Designing a minibinder against ribonuclease VapC

The target is VapC from Comamonadaceae, a ribonuclease of a family known from bacterial toxin-antitoxin systems. The site is mostly helical, with nonpolar side chains lying among charged and polar ones.

Target sequence, possibly one domain of the protein: MSVKYLLDTNTLIYAQKRQGQCLPRIAQHPSEGLVWSVVSLQELAFGMGKSAYPERMKAYLEALKHLYALLNFDGACAERAGQLRAQLALQGTPIGPYDLQIAATALVHGLTLVSRNTREFARVPGLLFEDWYE

Starting binder, 81 residues: MTPKEYVEEIYNSGNLKVVKEVMKDKELRKEVLEYLINSDDVDLSAQKKVLQIMAFMAEDDLAEEIYKLAEKVAEREEEQQ

Co-folded model of the target and the binder:
């Protein structure tokens, strides 16, 4: 049985820039085993809008859409994100808002999150995560 | 595999192992690109998709060349509509 993975924004950036092992690790998986989030699409689109050479990122985003399912941040994700935010606040261990939304998405869909930001995601109860950079 | 079979595999499955094989071999890459662009069997939308996936695995200089080709295909596609 294949475990499905959710790629976070920085993992996608590392793969685009050929940094670390992110692209080789991504290439080892069938397309059906990997997904990404509209939260990451929004962050990458912001970076593209600030770039002097946005054409490369535009083509990269199109390739990602061809290759991998793009998950919406729907009502279930939003409700889970709110619950998670409250839980982390009560623990005194808040995480960044985009990381929160991506973590909630992974939890709702039962996915393993791929991220280098392991210190923050270790704070999220029940979240499975791996770092594919190294 | 034939150039047609490579294009079909990339288009249908996005198999990055196959894409990497094509992108590493200059002669194979040339044959695949010639089929992709020149064959009557492959419409503009399919050409664009396969080119964008090929660029996903390409090194920086080659990726730029393929992105430019994909942009030209996209322009031709818009002209047909």
């Amino acid at each position: 049985m294949s475990v499905k993975y959710l790629l976070d924004t920085n993992t996608l950036i590392y793969a685009q820039k050929r940094q670390g092992q992110c692209l080789p690790r991504i290439a080892q998986h069938p397309s059906e085993g990997l997904v990404w989030s509209v939260v990451s699409l929004q962050e990458l689109a912001f970076g593209m809008g600030k770039s002097a050479y946005p054409e490369r990122m535009k083509a990269y985003l199109e390739a990602l859409k061809h290759l991998y399912a793009l998950l919406n941040f729907d009502g279930a994700c939003a409700e889970r994100a709110g619950q998670l935010r409250a839980q982390l606040a009560l623990q005194g261990t808040p995480i960044g808002p985009y990381d929160l939304q991506i973590a909630a998405t992974a939890l709702v869909h039962g996915l393993t999150l791929v991220s280098r930001n392991t210190r923050e995601f270790a704070r999220v109860p029940g979240l499975l995560f791996e770092d594919w950079y190294e | 595999m034939t150039p047609k079979e490579y294009v079909e595999e990339i288009y249908n499955s996005g198999n990055l192992k196959v894409v990497k094989e094509v992108m590493k071999d200059k002669e194979l890459r040339k044959e695949v690109l010639e089929y992709l662009i020149n064959s009557d069997d492959v419409d503009l939308s399919a050409q664009k998709k396969v080119l964008q996936i090929m660029a996903f695995m390409a090194e920086d200089d080659l990726a730029e060349e393929i992105y430019k080709l994909a942009e030209k295909v996209a322009e031709r596609e818009e002209e047909q509509q």

None of these binders has been made or assayed, and every structure and outcome is computed. Each design applies one or two swaps to the incumbent, the best binder so far, and is compared with it.

What happens with Asp60Asn, where the helix 5 aspartate makes a salt bridge and a backbone hydrogen bond with the target's Arg56? The swap is predicted to be neutral, so the incumbent stays. Asparagine only grazes that arginine, which suggests the charge pairing is dispensable.

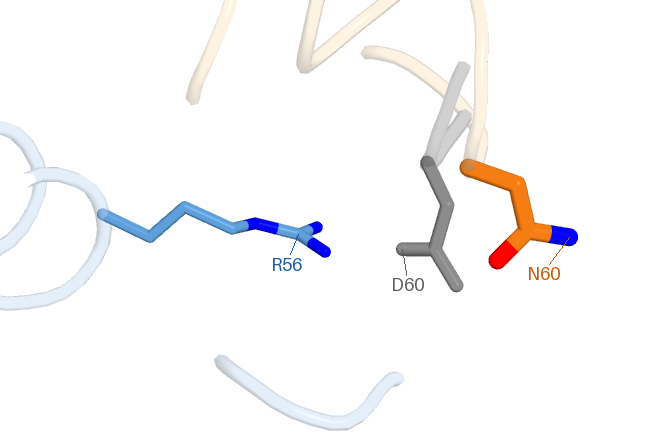
Asp60Asn beside the target's Arg56, with the old side chain gray, the new one orange and target residues blue. Throughout, dashed lines are the polar contacts of just the one model drawn; the text counts only contacts that most of the models share.

How does Phe56Gln fare? In helix 4, the binder's Phe56 rests against the target's Leu23, Tyr60, Ala63, Leu64 and Leu67, with a backbone hydrogen bond to Arg18. The modelled interface deteriorates sharply, and no reliable pose emerges. A polar amide is probably a poor partner for this largely nonpolar patch.

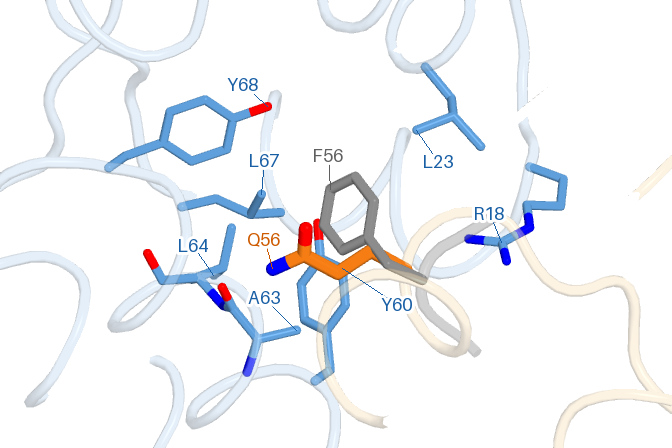
Phe56Gln overlaid on the incumbent's pose, with target residues including Leu23, Tyr60 and Leu67.

What about Ala58Gln, at a loop residue with a backbone hydrogen bond to the target's Arg18? Predicted affinity decreases, and the swap is dropped. The hydrogen bond survives, so the contacts leave the loss unexplained.

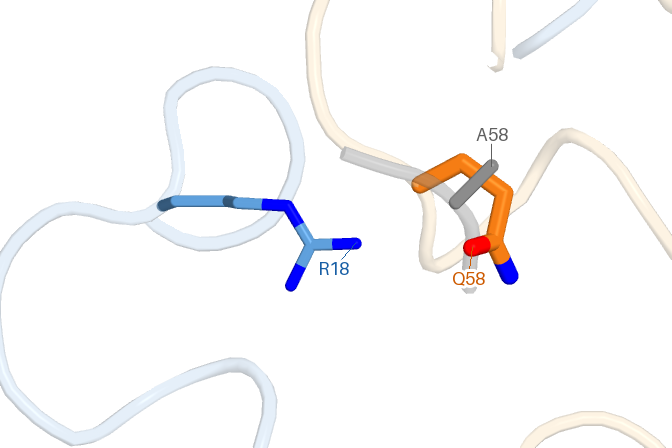
Ala58Gln beside the target's Arg18.

What does Leu16Phe do in helix 2, where leucine lies against the target's Ala27 and Leu67? This design is a much poorer predicted binder and cannot be placed with confidence. Both side chains are hydrophobic, so the ring's size or shape is the likely trouble.

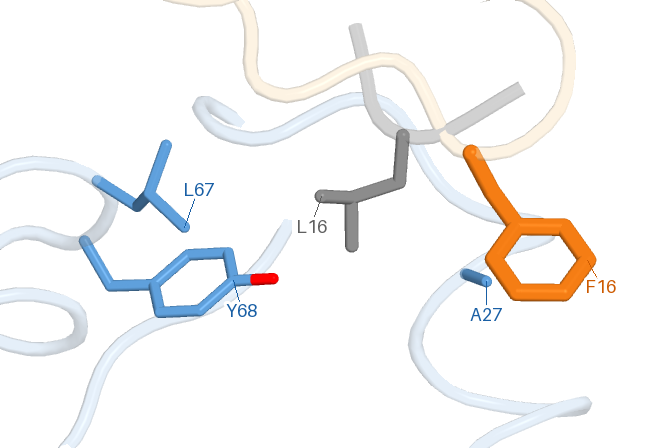
Leu16Phe with the target's Ala27, Leu67 and Tyr68.

How does Phe56Arg compare, replacing the ring that meets the target's Leu23, Tyr60 and their neighbors? The modelled interaction gets far weaker, with no dependable pose. Burying a charge among nonpolar side chains is probably costly, especially near the target's positive Arg18.

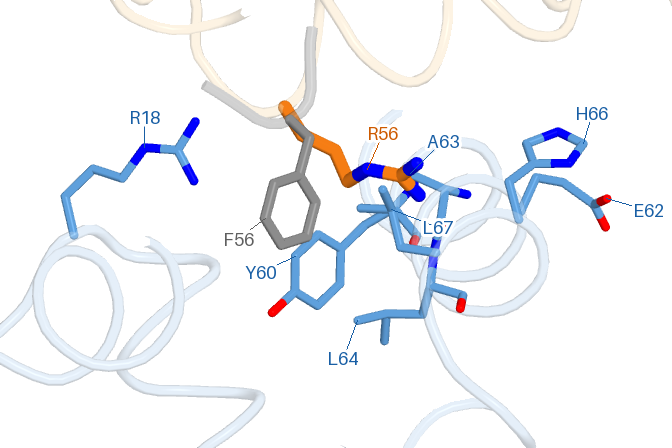
Phe56Arg overlaid on the incumbent's pose, with target residues including Arg18, Tyr60 and Leu67.

What follows from Met57Lys, where the helix 4 methionine touches the target's Leu23 and Ala27? The swap is predicted to be strongly deleterious, leaving the binder's placement uncertain. Lysine is similarly long and flexible, which points to its charged tip as the mismatch.

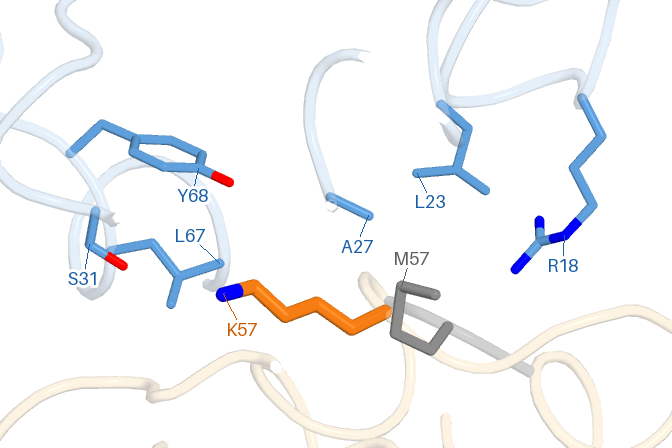
Met57Lys with target residues including Leu23, Ala27 and Leu67.

And Tyr67Trp, in helix 5, where the binder's tyrosine leans on the target's Arg56 and Ala59? Predicted affinity decreases steeply, and no convincing complex forms. The larger double ring may not fit, or the tyrosine hydroxyl may be missed.

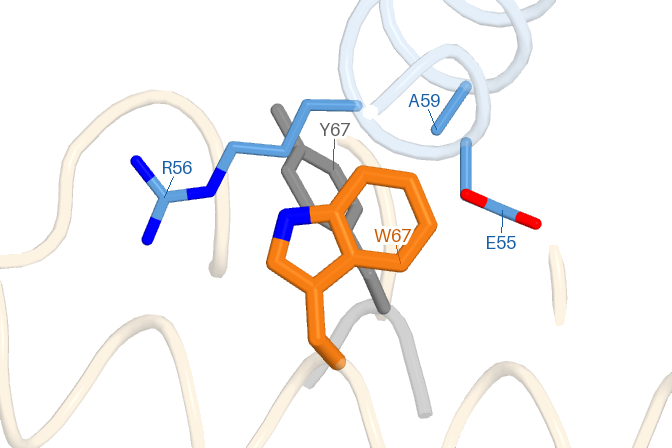
Tyr67Trp with the target's Glu55, Arg56 and Ala59.

What is the effect of Asp60Trp, again replacing the salt bridge partner of the target's Arg56? The modelled interface deteriorates severely, without a trustworthy pose. Since asparagine is tolerated, bulk or hydrophobicity is a likelier cause than the lost charge.

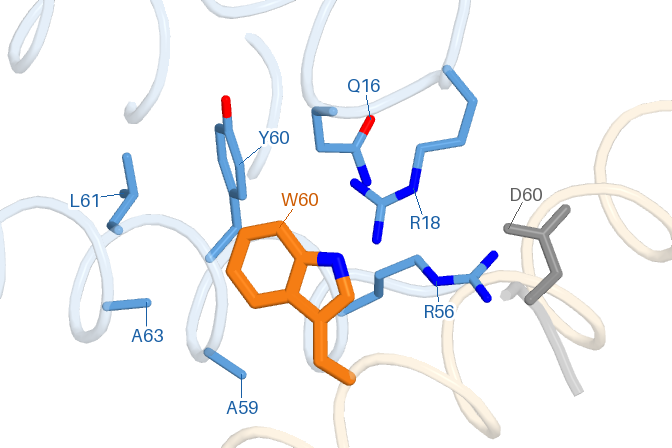
Asp60Trp overlaid on the incumbent's pose, with target residues including Arg18, Arg56 and Tyr60.

Where does Phe56Met lead, at the ring lying against the target's Leu23, Tyr60, Ala63, Leu64 and Leu67? The modelled interface improves, and this design becomes the incumbent. Methionine keeps the backbone bond to Arg18 and the packing with Tyr60, Ala63 and Leu67, but gives up Leu23 and Leu64.

Elsewhere, the binder's Tyr11 gains packing and a backbone hydrogen bond with the target's His66, and its Lys17 reaches the target's Gln28. The binder's Leu16 leaves the target's Leu67, while its Gln52 loses packing with the target's Glu62 and a hydrogen bond to His66. A flexible side chain that remains nonpolar may let the binder settle more comfortably.

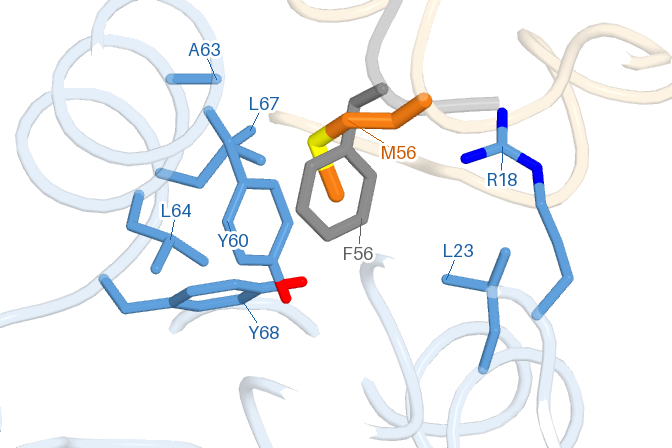
Phe56Met with target residues including Arg18, Tyr60, Ala63 and Leu67.

What comes of Ser13Arg, in helix 1, where serine has a backbone hydrogen bond with the target's Ser31? Predicted affinity increases, making this the new incumbent. Arginine shows only the same backbone bond, so the contacts do not account for the gain.

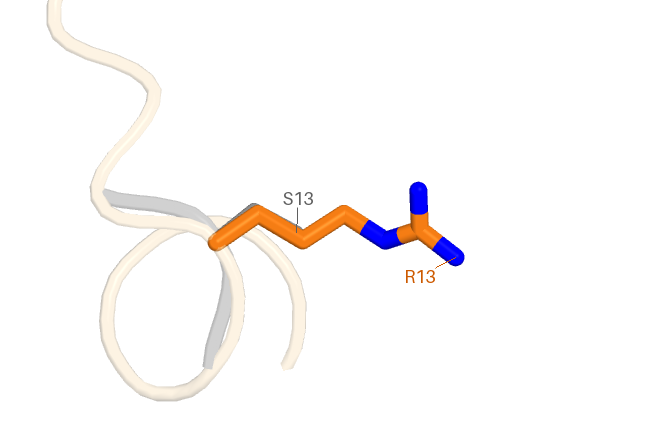
Ser13Arg, with no target residue near enough to be drawn.

How does Lys48Val turn out, given that this helix 4 lysine just brushes the target's Glu62? The modelled interaction is essentially unchanged, and lysine is kept. Valine makes no lasting target contact, so the nearby opposite charges probably contribute little.

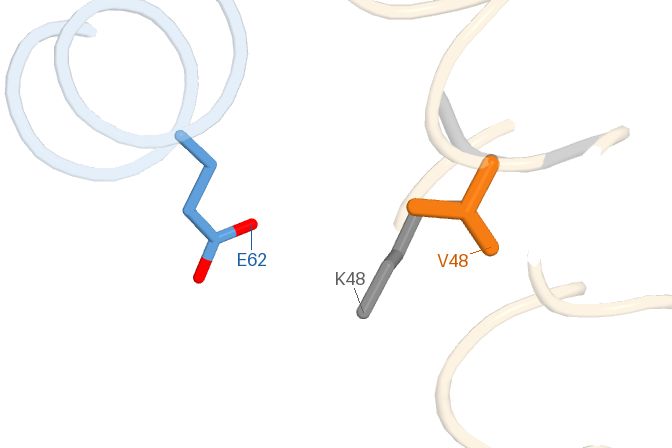
Lys48Val beside the target's Glu62.

What about Arg13Phe, at the residue that shares a backbone hydrogen bond with the target's Ser31? The result is a far poorer predicted binder with no secure pose. The contacts offer no clear reason, though this position may prefer polar side chains such as serine and arginine.

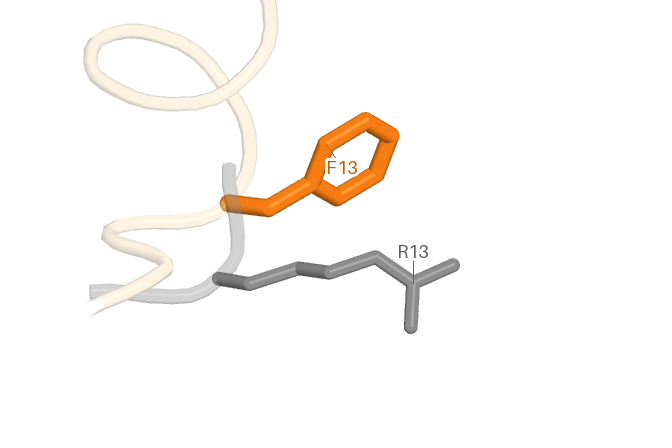
Arg13Phe, with no target residue near enough to be drawn.

What do Met56Gln and Ala58Asp do together? Both original residues make backbone hydrogen bonds with the target's Arg18, and methionine also contacts its Tyr60, Ala63 and Leu67. The pair is predicted to be highly deleterious, and the pose becomes unreliable. Glutamine's earlier showing at position 56 makes it a suspect, but the aspartate's share is unknown.

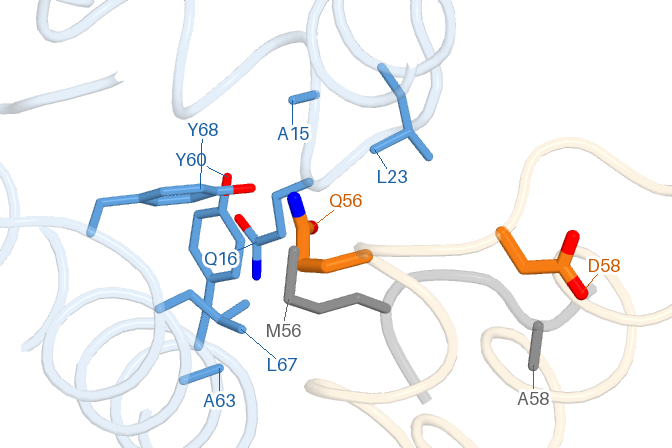
Met56Gln and Ala58Asp with target residues including Leu23, Tyr60 and Leu67.

How do Gly14Leu and Met56Ala combine? The loop glycine skims the target's Ser31 and Leu67, while methionine sits against its Tyr60, Ala63 and Leu67. The modelled interaction gets much weaker, with no confidently placed complex. Alanine may leave a gap and leucine may strain or crowd the loop, but the two effects cannot be separated.

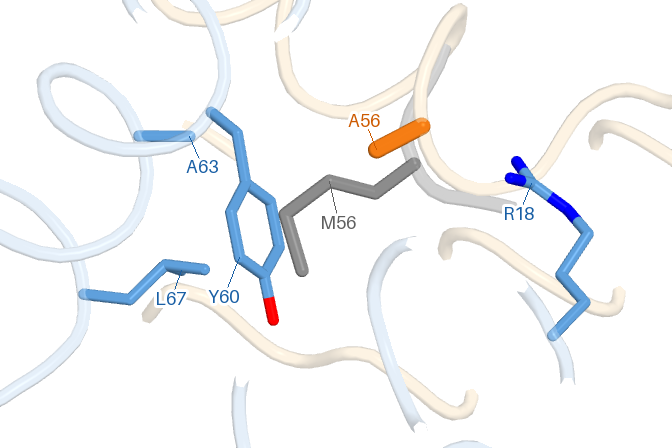
Met56Ala overlaid on the incumbent's pose, with the target's Arg18, Tyr60, Ala63 and Leu67.

What happens with Lys17Met and Gln52Asn? In the incumbent, the helix 2 lysine touches the target's Gln28, and the helix 4 glutamine contacts the target's Ala59 and hydrogen-bonds to its Glu62. The pair is predicted to be beneficial and is carried forward. Met17 now rests on the target's Ala27, Asn52 keeps only Ala59, and the binder's Ile53 gains the target's Ala63 and His66. Added nonpolar packing may outweigh the lost hydrogen bond, though neither swap can be credited alone.

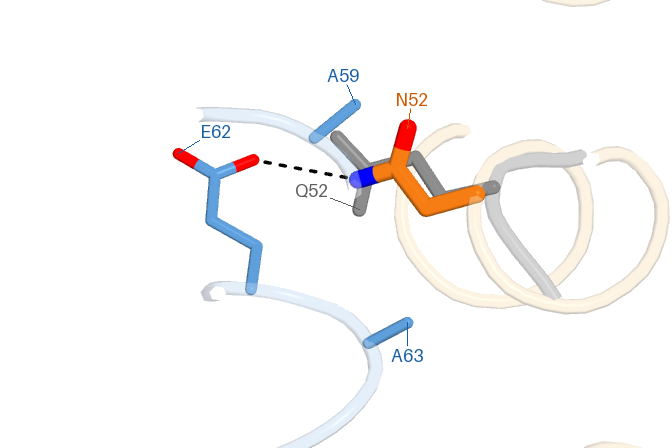
Gln52Asn with the target's Ala59, Glu62 and Ala63.

And Glu34Asp, at a helix 3 residue with no persistent target contact? Predicted affinity holds about level, and the incumbent remains. Aspartate also stays clear of the target, as might be expected of a conservative swap outside the interface.

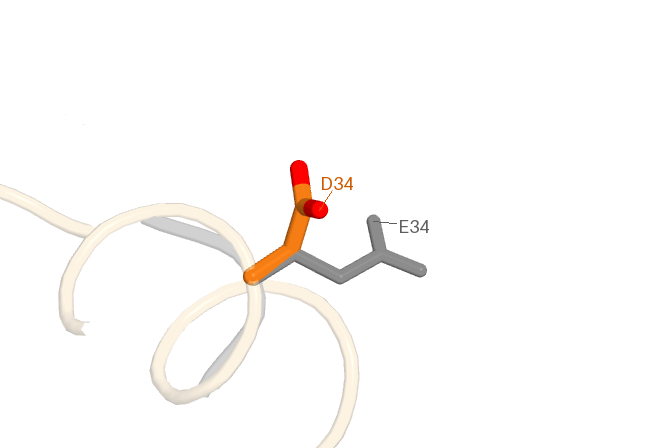
Glu34Asp, with no target residue near enough to be drawn.

The best design overall carries Ser13Arg, Lys17Met, Gln52Asn and Phe56Met. It is a far better predicted binder than the start, with a confidently modelled interface.

Final sequence: MTPKEYVEEIYNRGNLMVVKEVMKDKELRKEVLEYLINSDDVDLSAQKKVLNIMAMMAEDDLAEEIYKLAEKVAEREEEQQ

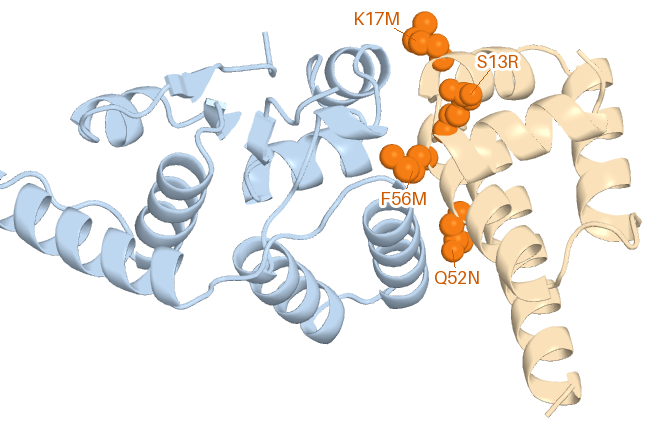
The final complex, with the target pale blue, the binder pale orange and side chains that differ from the start as orange spheres.

What, then, does this target want? The predictions favor nonpolar binder side chains over its hydrophobic patch: Met56 against the target's Tyr60, Ala63 and Leu67, Ile53 against its Ala63, His66 and Leu67, Met57 against its Leu23, and Leu16 and Met17 against its Ala27. Methionine is the best choice tried at binder position 56, ahead of phenylalanine.

Around this core, the favored design places binder Tyr11 and Lys49 on the target's His66, binder Asn52 and Tyr67 on its Ala59, and binder Tyr67 and Glu64 on its Arg56, the glutamate through a salt bridge. Backbone hydrogen bonds link binder residues 55, 56 and 58 to the target's Arg18, and residue 13 to its Ser31. Even at these backbone contacts the side chain matters, with arginine preferred at 13 and alanine at 58.

The predictions disfavor glutamine or arginine at binder position 56, lysine at 57, phenylalanine at 13 or 16, and tryptophan at 60 or 67. The charges at binder positions 48 and 60 appear optional.